Q: The target is a DUF2513 domain-containing protein from Bacillota: MKLNINCVRDTLIALENMSSLEDGLTPKYLSIEDFENNQNTSKYSKKEIVYTLKKLKEGGLIIANFQYADNELYMATITELTYEGHQYLETISNSKIFDMAMNKLDELGSGVTLDILKALCTKLLKEKLGL

The starting nanobody is: EVQLVESGGGLVQAGGSLRLSCAASGFTLSNYVVTWYRQAPGKEREWVAAILRYGDTYYADSVKGRFTISRDNSKNTVYLQMNSLKPEDTAVYYCNVYSLRSDDDDDNYWGQGTQVTVSS

Here is the predicted structure of the unmutated complex.
Amino acid sequence: MKLNINCVRDTLIALENMSSLEDGLTPKYLSIEDFENNQNTSKYSKKEIVYTLKKLKEGGLIIANFQYADNELYMATITELTYEGHQYLETISNSKIFDMAMNKLDELGSGVTLDILKALCTKLLKEKLGL
Amino acid sequence: EVQLVESGGGLVQAGGSLRLSCAASGFTLSNYVVTWYRQAPGKEREWVAAILRYGDTYYADSVKGRFTISRDNSKNTVYLQMNSLKPEDTAVYYCNVYSLRSDDDDDNYWGQGTQVTVSS
């Protein structure tokens, strides 16, 4: 299954918007259903959302826990972006820079990793700032 | 009202140091990318350094290793520490704030500039 860079960005935005502290102190625990119902991520299949969340956790960008029973996903809890997750989202957050990055990745025809996307968006950000 | 005020410019001998400040009022500077630009007489405005919301920094090759950009959110201020100054660093220095989340390229703010003059 390939990483969908649109789903990556939309999932990070959705998590940033949905994450909070209940009663001011306790983290709100999010489920896969919360992402299925979120306006930014509802256009993606459950399979794509789960794959994306797992890769974001593996990359150290989100706090999440995935529990399996009988080789099926039993429960997932997602709470927040890590500090590195906030830094990553900032780099890819501008819609014009992100669209330019997508066009260049389509031209290359290569598979996309989180690191490749960040590197390209960083380069494009520098060009926008006049580097 | 939204304002950016640069300060800390002046006359300094080559090899000397200055620290520029970019102080914001009327908005929270920590929500923005902050960039220093400079413009020497008769030249185009040149990018110098940038600091992102979450602390990533970038420098022009001409200043890398000599200049350091930093942010103090408690003072709503960004600094440019300029060491080992050279006559070619002589310029008016401007700070600019920009939101990466805005789709409007005009949604940015400039300071008035501060003069830096490096004598040989």
């Amino acid at each position: 299954m390939k990483l969908n860079i649109n789903c990556v960005r939309d999932t990070l935005i959705a998590l940033e918007n949905m994450s909070s502290l209940e009663d001011g102190l306790t983290p709100k625990y999010l489920s896969i259903e919360d992402f299925e119902n979120n306006q930014n991520t509802s256009k993606y299949s459950k399979k794509e959302i789960v794959y994306t969340l797992k890769k974001l956790k593996e990359g150290g960008l989100i706090i999440a826990n995935f529990q399996y029973a009988d080789n099926e996903l039993y429960m997932a809890t997602i709470t927040e972006l890590t500090y590195e997750g906030h830094q990553y989202l900032e780099t890819i957050s501008n819609s014009k820079i992100f669209d330019m990055a997508m066009n260049k990745l389509d031209e290359l025809g290569s598979g996309v990793t989180l690191d490749i996307l960040k590197a390209l968006c960083t380069k494009l950000l520098k060009e926008k700032l006049g580097l | 009202e939204v304002q950016l005020v640069e300060s800390g410019g002046g006359l300094v001998q080559a090899g000397g140091s200055l620290r520029l400040s970019c102080a914001a009022s009327g908005f929270t500077l920590s929500n923005y990318v902050v960039t220093w630009y400079r413009q020497a007489p008769g030249k185009e405005r040149e990018w110098v350094a940038a600091i992102l919301r979450y602390g990533d920094t970038y420098y022009a090759d001409s200043v890398k290793g000599r200049f350091t950009i930093s942010r103090d959110n408690s003072k709503n201020t960004v600094y440019l520490q300029m060491n080992s100054l050279k006559p070619e660093d002589t310029a008016v220095y401007y700070c600019n704030v920009y939101s990466l989340r805005s789709d409007d390229d005009d949604d940015n703010y400039w300071g008035q500039g501060t003069q830096v003059t490096v004598s040989s």

A: Every structure and outcome here comes from computer prediction, and nothing is measured in a lab.

Q: With each chain numbered sequentially, the first design changes the binder's CDR3, L to E at position 100 and R to S at position 101. What happens?

A: The pair is predicted to be strongly deleterious. Originally, L100 rests against target E90, N94 and L125, while R101 forms a salt bridge with target E16. The variant cannot be placed reliably, but putting an acid near the target's acidic E90 and hydrophobic L125 may be costly. The starting nanobody remains the template, the best design so far.

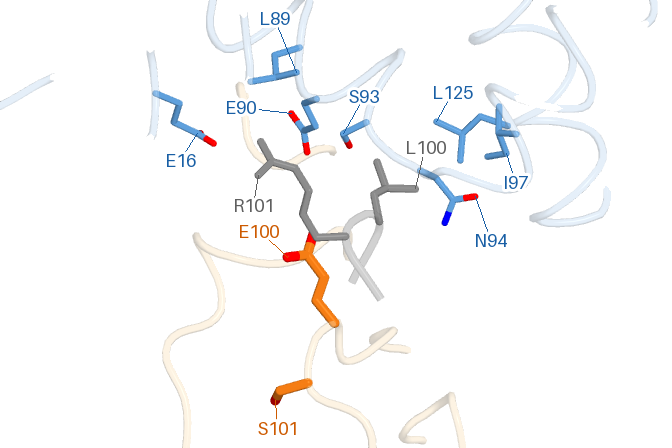
L to E at position 100 and R to S at position 101, overlaid on the earlier pose near target E16, E90 and L125, with old side chains gray, new ones orange and target residues blue. In every panel, a dashed line is a polar contact in that particular model; the text counts only contacts that most of the models share.

Q: What about D to R at position 56, in CDR2, with Y to F at position 98, in CDR3?

A: This is predicted to be deleterious. Binder D56 only grazes target Q87, T91 and K118, and binder Y98 lies against target K128. The new binding geometry is uncertain, so contacts cannot explain the decline.

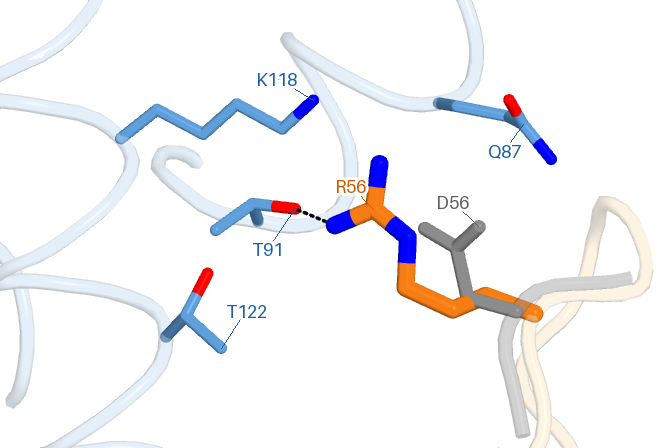
D to R at position 56, near target Q87, T91 and K118.

Q: And Y to W at position 54, in CDR2?

A: The replacement is predicted to be beneficial and enters the template. Tryptophan gives up a hydrogen bond to target H86 but keeps the backbone-mediated bonds with Y83, Q87 and E90. Its larger ring adds packing against target Y83, which probably explains the gain.

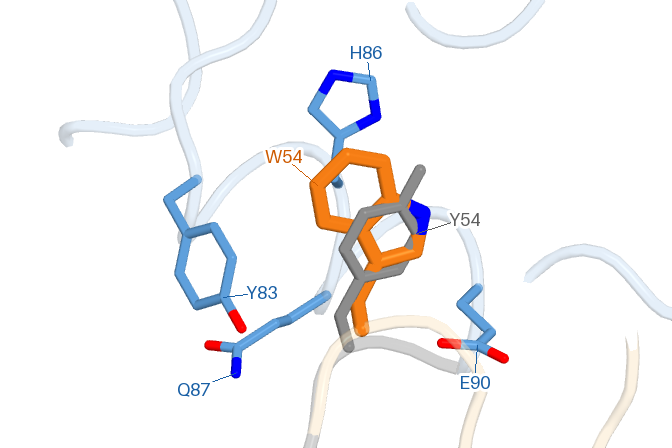
Y to W at position 54, with target Y83, H86, Q87 and E90.

Q: Next is R to I at position 101 with D to T at position 105. How does it fare?

A: A deleterious effect is predicted. Binder position 101 loses its salt bridge to target E16, and position 105 loses those to K96 and K128. Neither new side chain finds a firm contact, and extra packing elsewhere against target L129 apparently fails to compensate.

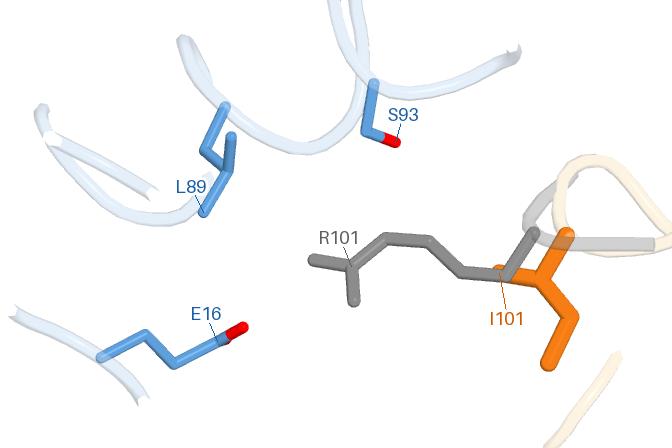
R to I at position 101, near target E16, L89 and S93.

Q: How about A to D at position 50 with D to T at position 103?

A: Together they are predicted to be severely deleterious, leaving no dependable model of the complex. In the template, A50 in CDR2 sits at the edge of target L129, and D103 in CDR3 hydrogen-bonds with target S95 and K96. A charge beside that leucine may be unfavorable, though either replacement could be responsible.

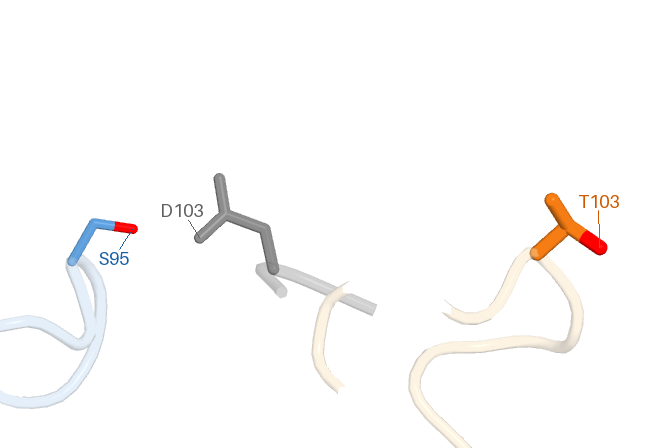
D to T at position 103, overlaid on the earlier pose beside target S95.

Q: What follows from G to N at position 55 and D to I at position 56?

A: This CDR2 pair is predicted to be beneficial, and both are carried forward. Binder N55 only brushes target Y83, but I56 settles against target Q87 and E90, where aspartate made little contact. Removing a negative charge near E90 may also help, although binder W54 loses its contacts with that residue.

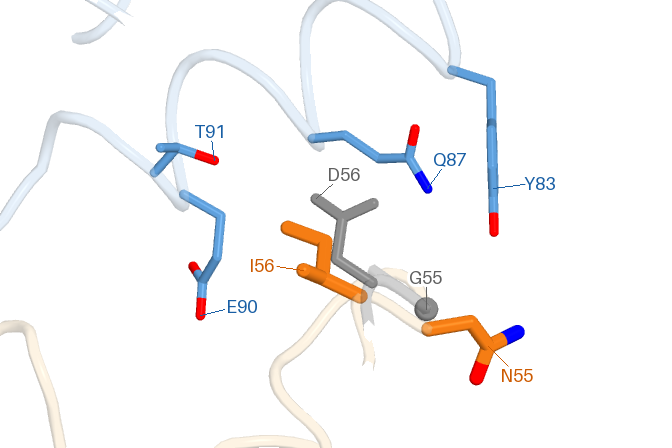
G to N at position 55 and D to I at position 56, near target Y83, Q87 and E90.

Q: And Y to E at position 58, in CDR2, with Y to N at position 98?

A: The prediction is strongly deleterious. Binder E58 gains a salt bridge to target K126 but loses packing against T122. Target K128 loses its contacts with binder position 98, and both salt bridges from binder D105 disappear. One new charge pair seems too little in exchange.

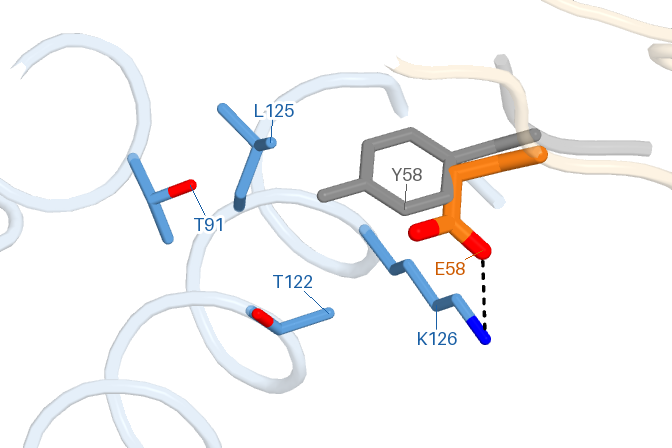
Y to E at position 58, near target T122, L125 and K126.

Q: What does reverting W to Y at position 54 and I to D at position 56 do?

A: It is predicted to be deleterious. Tyrosine recovers hydrogen bonds with target H86 and E90, but aspartate lacks isoleucine's packing against E90. Keeping binder N55 alone appears insufficient.

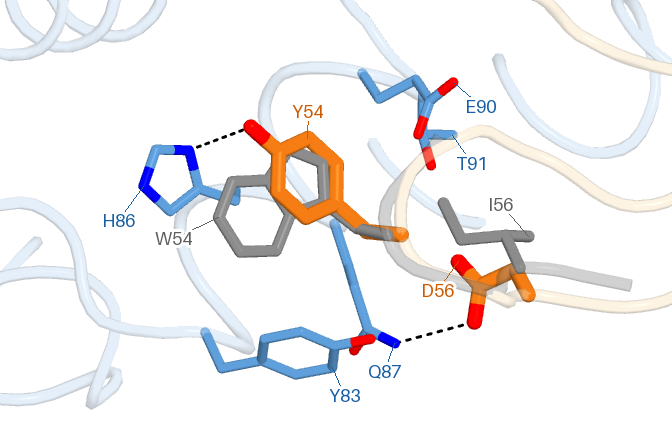
W to Y at position 54 and I to D at position 56, near target H86, Q87 and E90.

Q: And W to Y at position 54 with N to G at position 55?

A: That too is predicted to be deleterious. The bond to target H86 returns, while binder I56 loses its packing against target E90. Both reverting designs remove tryptophan, suggesting that its ring matters more than that bond.

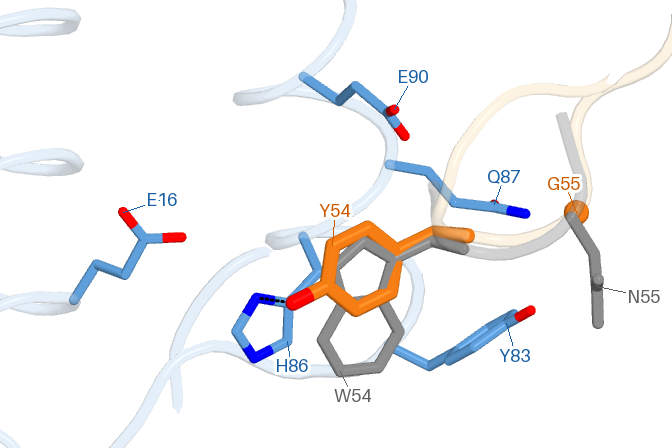
W to Y at position 54 and N to G at position 55, near target Y83, H86 and Q87.

Q: How do R to Y at position 53 and Y to W at position 58 perform?

A: They are predicted to be beneficial, giving a new template. Binder Y53 keeps a backbone hydrogen bond with target E90 but gives up arginine's salt bridge. Binder W58 still covers target T122 and K126 and now reaches L125 and L131. That wider hydrophobic contact plausibly helps, though the two effects cannot be separated.

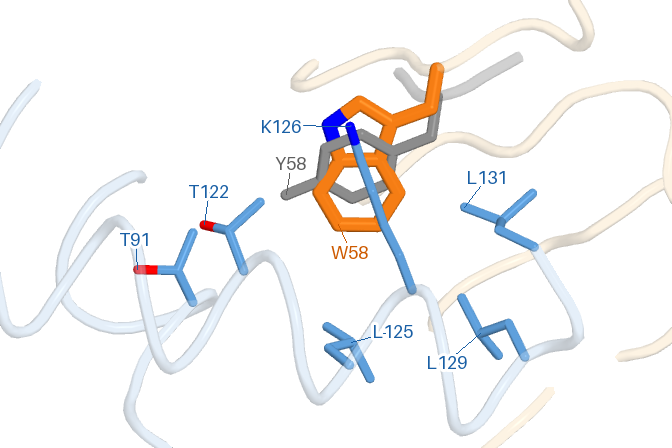
Y to W at position 58, with target T122, L125, K126 and L131.

Q: What about L to V at position 52 with Y to F at position 53?

A: These modest CDR2 changes are predicted to be highly deleterious. The shorter valine no longer rests on target E90, while phenylalanine lies against E90, T91 and L125. Binder W54 loses backbone bonds with target Y83 and Q87, and framework Y37 loses its bond to target L129, suggesting that the whole binder shifts.

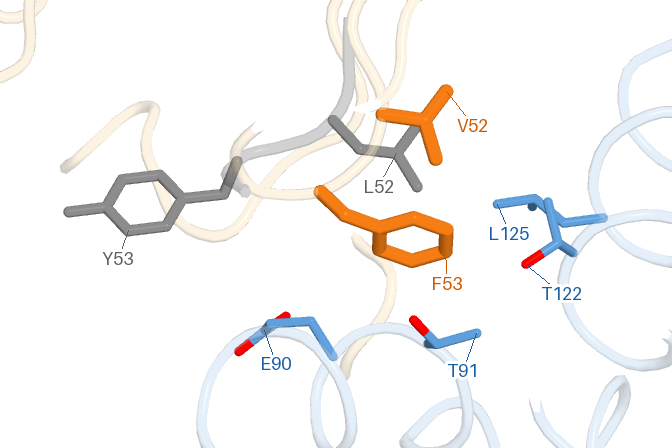
L to V at position 52 and Y to F at position 53, with the old binder overlaid on the new pose near target E90, T91 and L125.

Q: And Y to K at position 53 alone?

A: Lysine is predicted to be deleterious. It keeps the backbone bond with target E90 but forms no salt bridge. Local contacts do not explain the result, though binder Y98 loses packing against target L129 and binder L100 loses a bond with target N94.

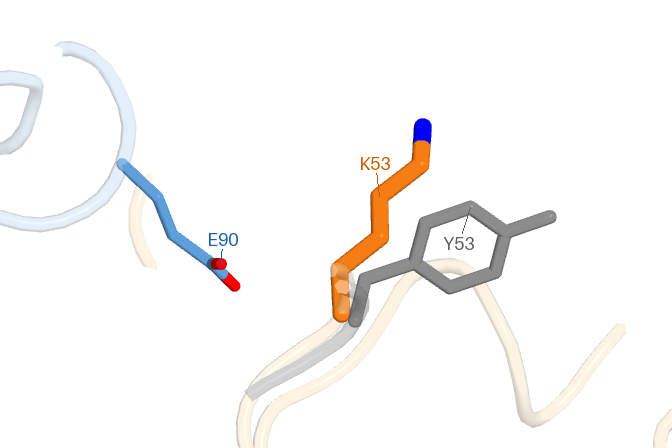
Y to K at position 53, beside target E90.

Q: What is the effect of L to F at position 100?

A: It is predicted to be deleterious. Phenylalanine still meets target E90 but loses leucine's contact with L125 and its backbone-to-backbone bond with N94. The rigid ring probably fits this site less well than a branched side chain.

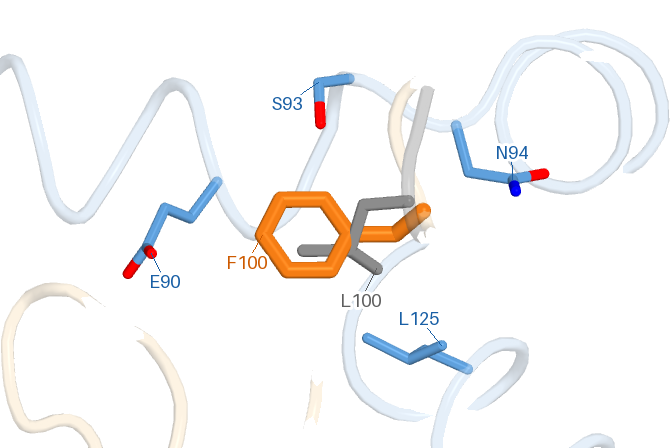
L to F at position 100, near target E90, N94 and L125.

Q: How about Y to K at position 98 with D to F at position 105?

A: The pair is predicted to be neutral, so the template stands. Lysine loses tyrosine's packing against target K128 and L129. Phenylalanine trades aspartate's salt bridges for packing against those same residues, plus target N94, I97 and L125. One ring may be standing in for the other.

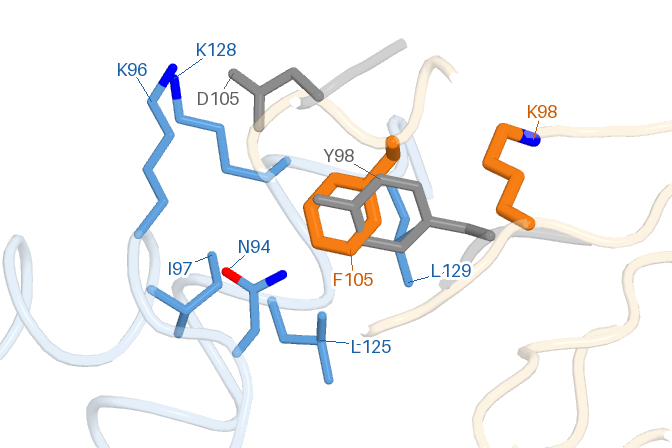
Y to K at position 98 and D to F at position 105, near target K96, I97, K128 and L129.

Q: And R to Q at position 101?

A: Here the predicted effect is also neutral, and the template keeps arginine. Glutamine loses the links to target E16 and S93, so these seem dispensable, perhaps offset by a new backbone bond between binder S102 and target N94.

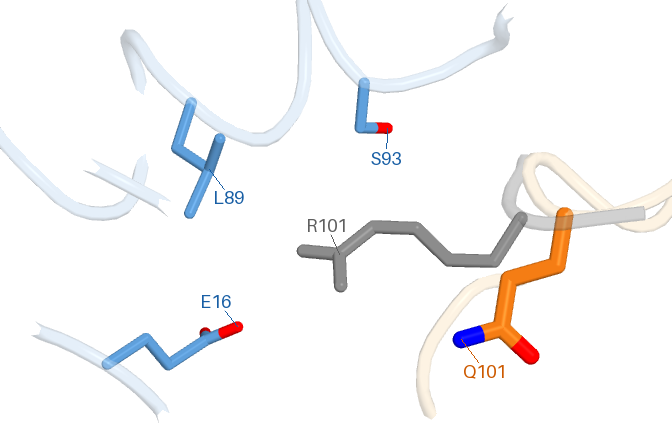
R to Q at position 101, near target E16, L89 and S93.

Q: What comes of L to T at position 52 with L to F at position 100?

A: The design is predicted to be deleterious. Threonine swaps packing against target E90 for a hydrogen bond, and binder positions 58 and 100 both lose contact with target L125. Phenylalanine is already unfavorable alone, so threonine's share is unclear.

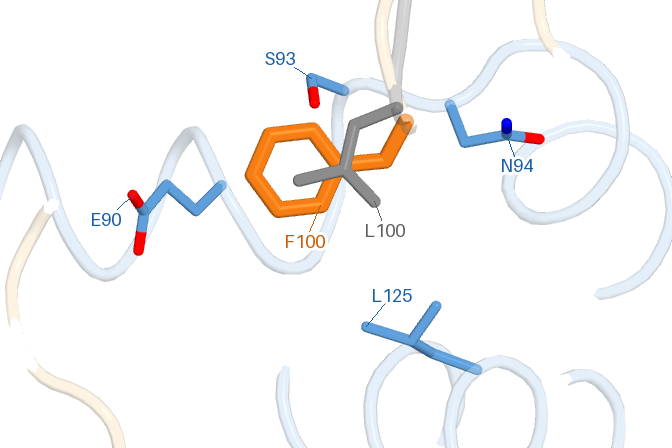
L to F at position 100, with target E90, S93, N94 and L125.

Q: And Y to N at position 53 with W to Q at position 58?

A: A strongly deleterious effect is predicted, with no trustworthy placement of the binder. Glutamine probably cannot cover target L125 and L131 as tryptophan does, though the replacement beside target E90 may contribute.

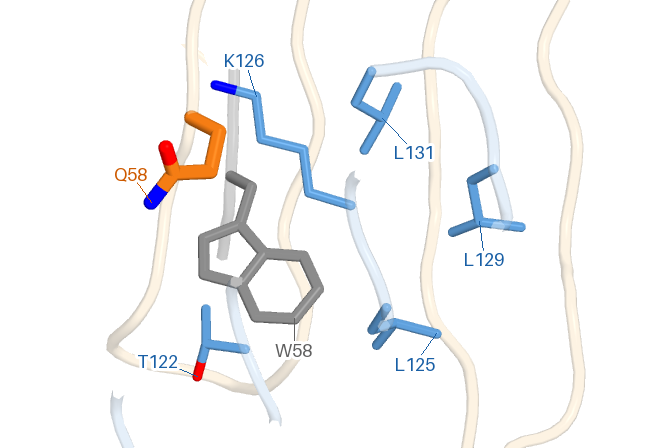
W to Q at position 58, near target T122, L125, K126 and L131.

Q: What about L to K at position 52 with W to Y at position 54?

A: This combination is predicted to be deleterious. Lysine stays against target E90 and adds a hydrogen bond to T91, while tyrosine bonds with target H86 but loses packing against Q87. The added polar contacts apparently do not repay losses here and elsewhere.

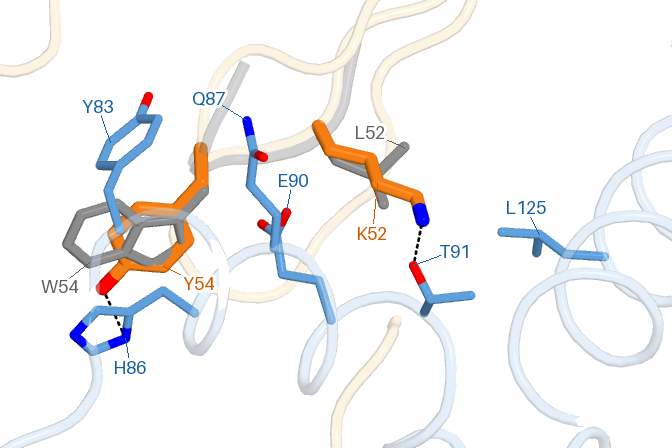
L to K at position 52 and W to Y at position 54, near target H86, Q87, E90 and T91.

Q: Which design is best overall?

A: The template with Y53, W54, N55, I56 and W58 is predicted to be far better than the start, and its interface is modelled with confidence: EVQLVESGGGLVQAGGSLRLSCAASGFTLSNYVVTWYRQAPGKEREWVAAILYWNITWYADSVKGRFTISRDNSKNTVYLQMNSLKPEDTAVYYCNVYSLRSDDDDDNYWGQGTQVTVSS

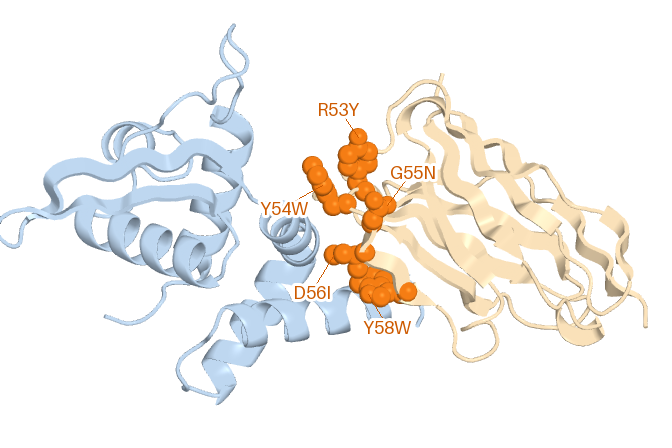
The final complex, with the target pale blue, the binder pale orange and side chains that differ from the start as orange spheres.

Q: What does this target want from a binder?

A: The predictions favor broad packing from CDR2: tryptophan at position 54 against the target helix spanning Y83 to E90, isoleucine at 56 beside target Q87, and tryptophan at 58 over target L125 and L131. Of these, only the gain at 54 is isolated. They also favor tyrosine over lysine at 53, and keeping the leucines at 52 and 100 against target E90.

Around target K128 and L129, the favored designs keep binder Y37, Y98 and D105, though a ring at 105 may substitute for the one at 98. Position 101 tolerates glutamine. The predictions disfavor phenylalanine at 100 and, judging from paired replacements, acids at 50, 58 or 100 and smaller polar side chains in place of either CDR2 tryptophan.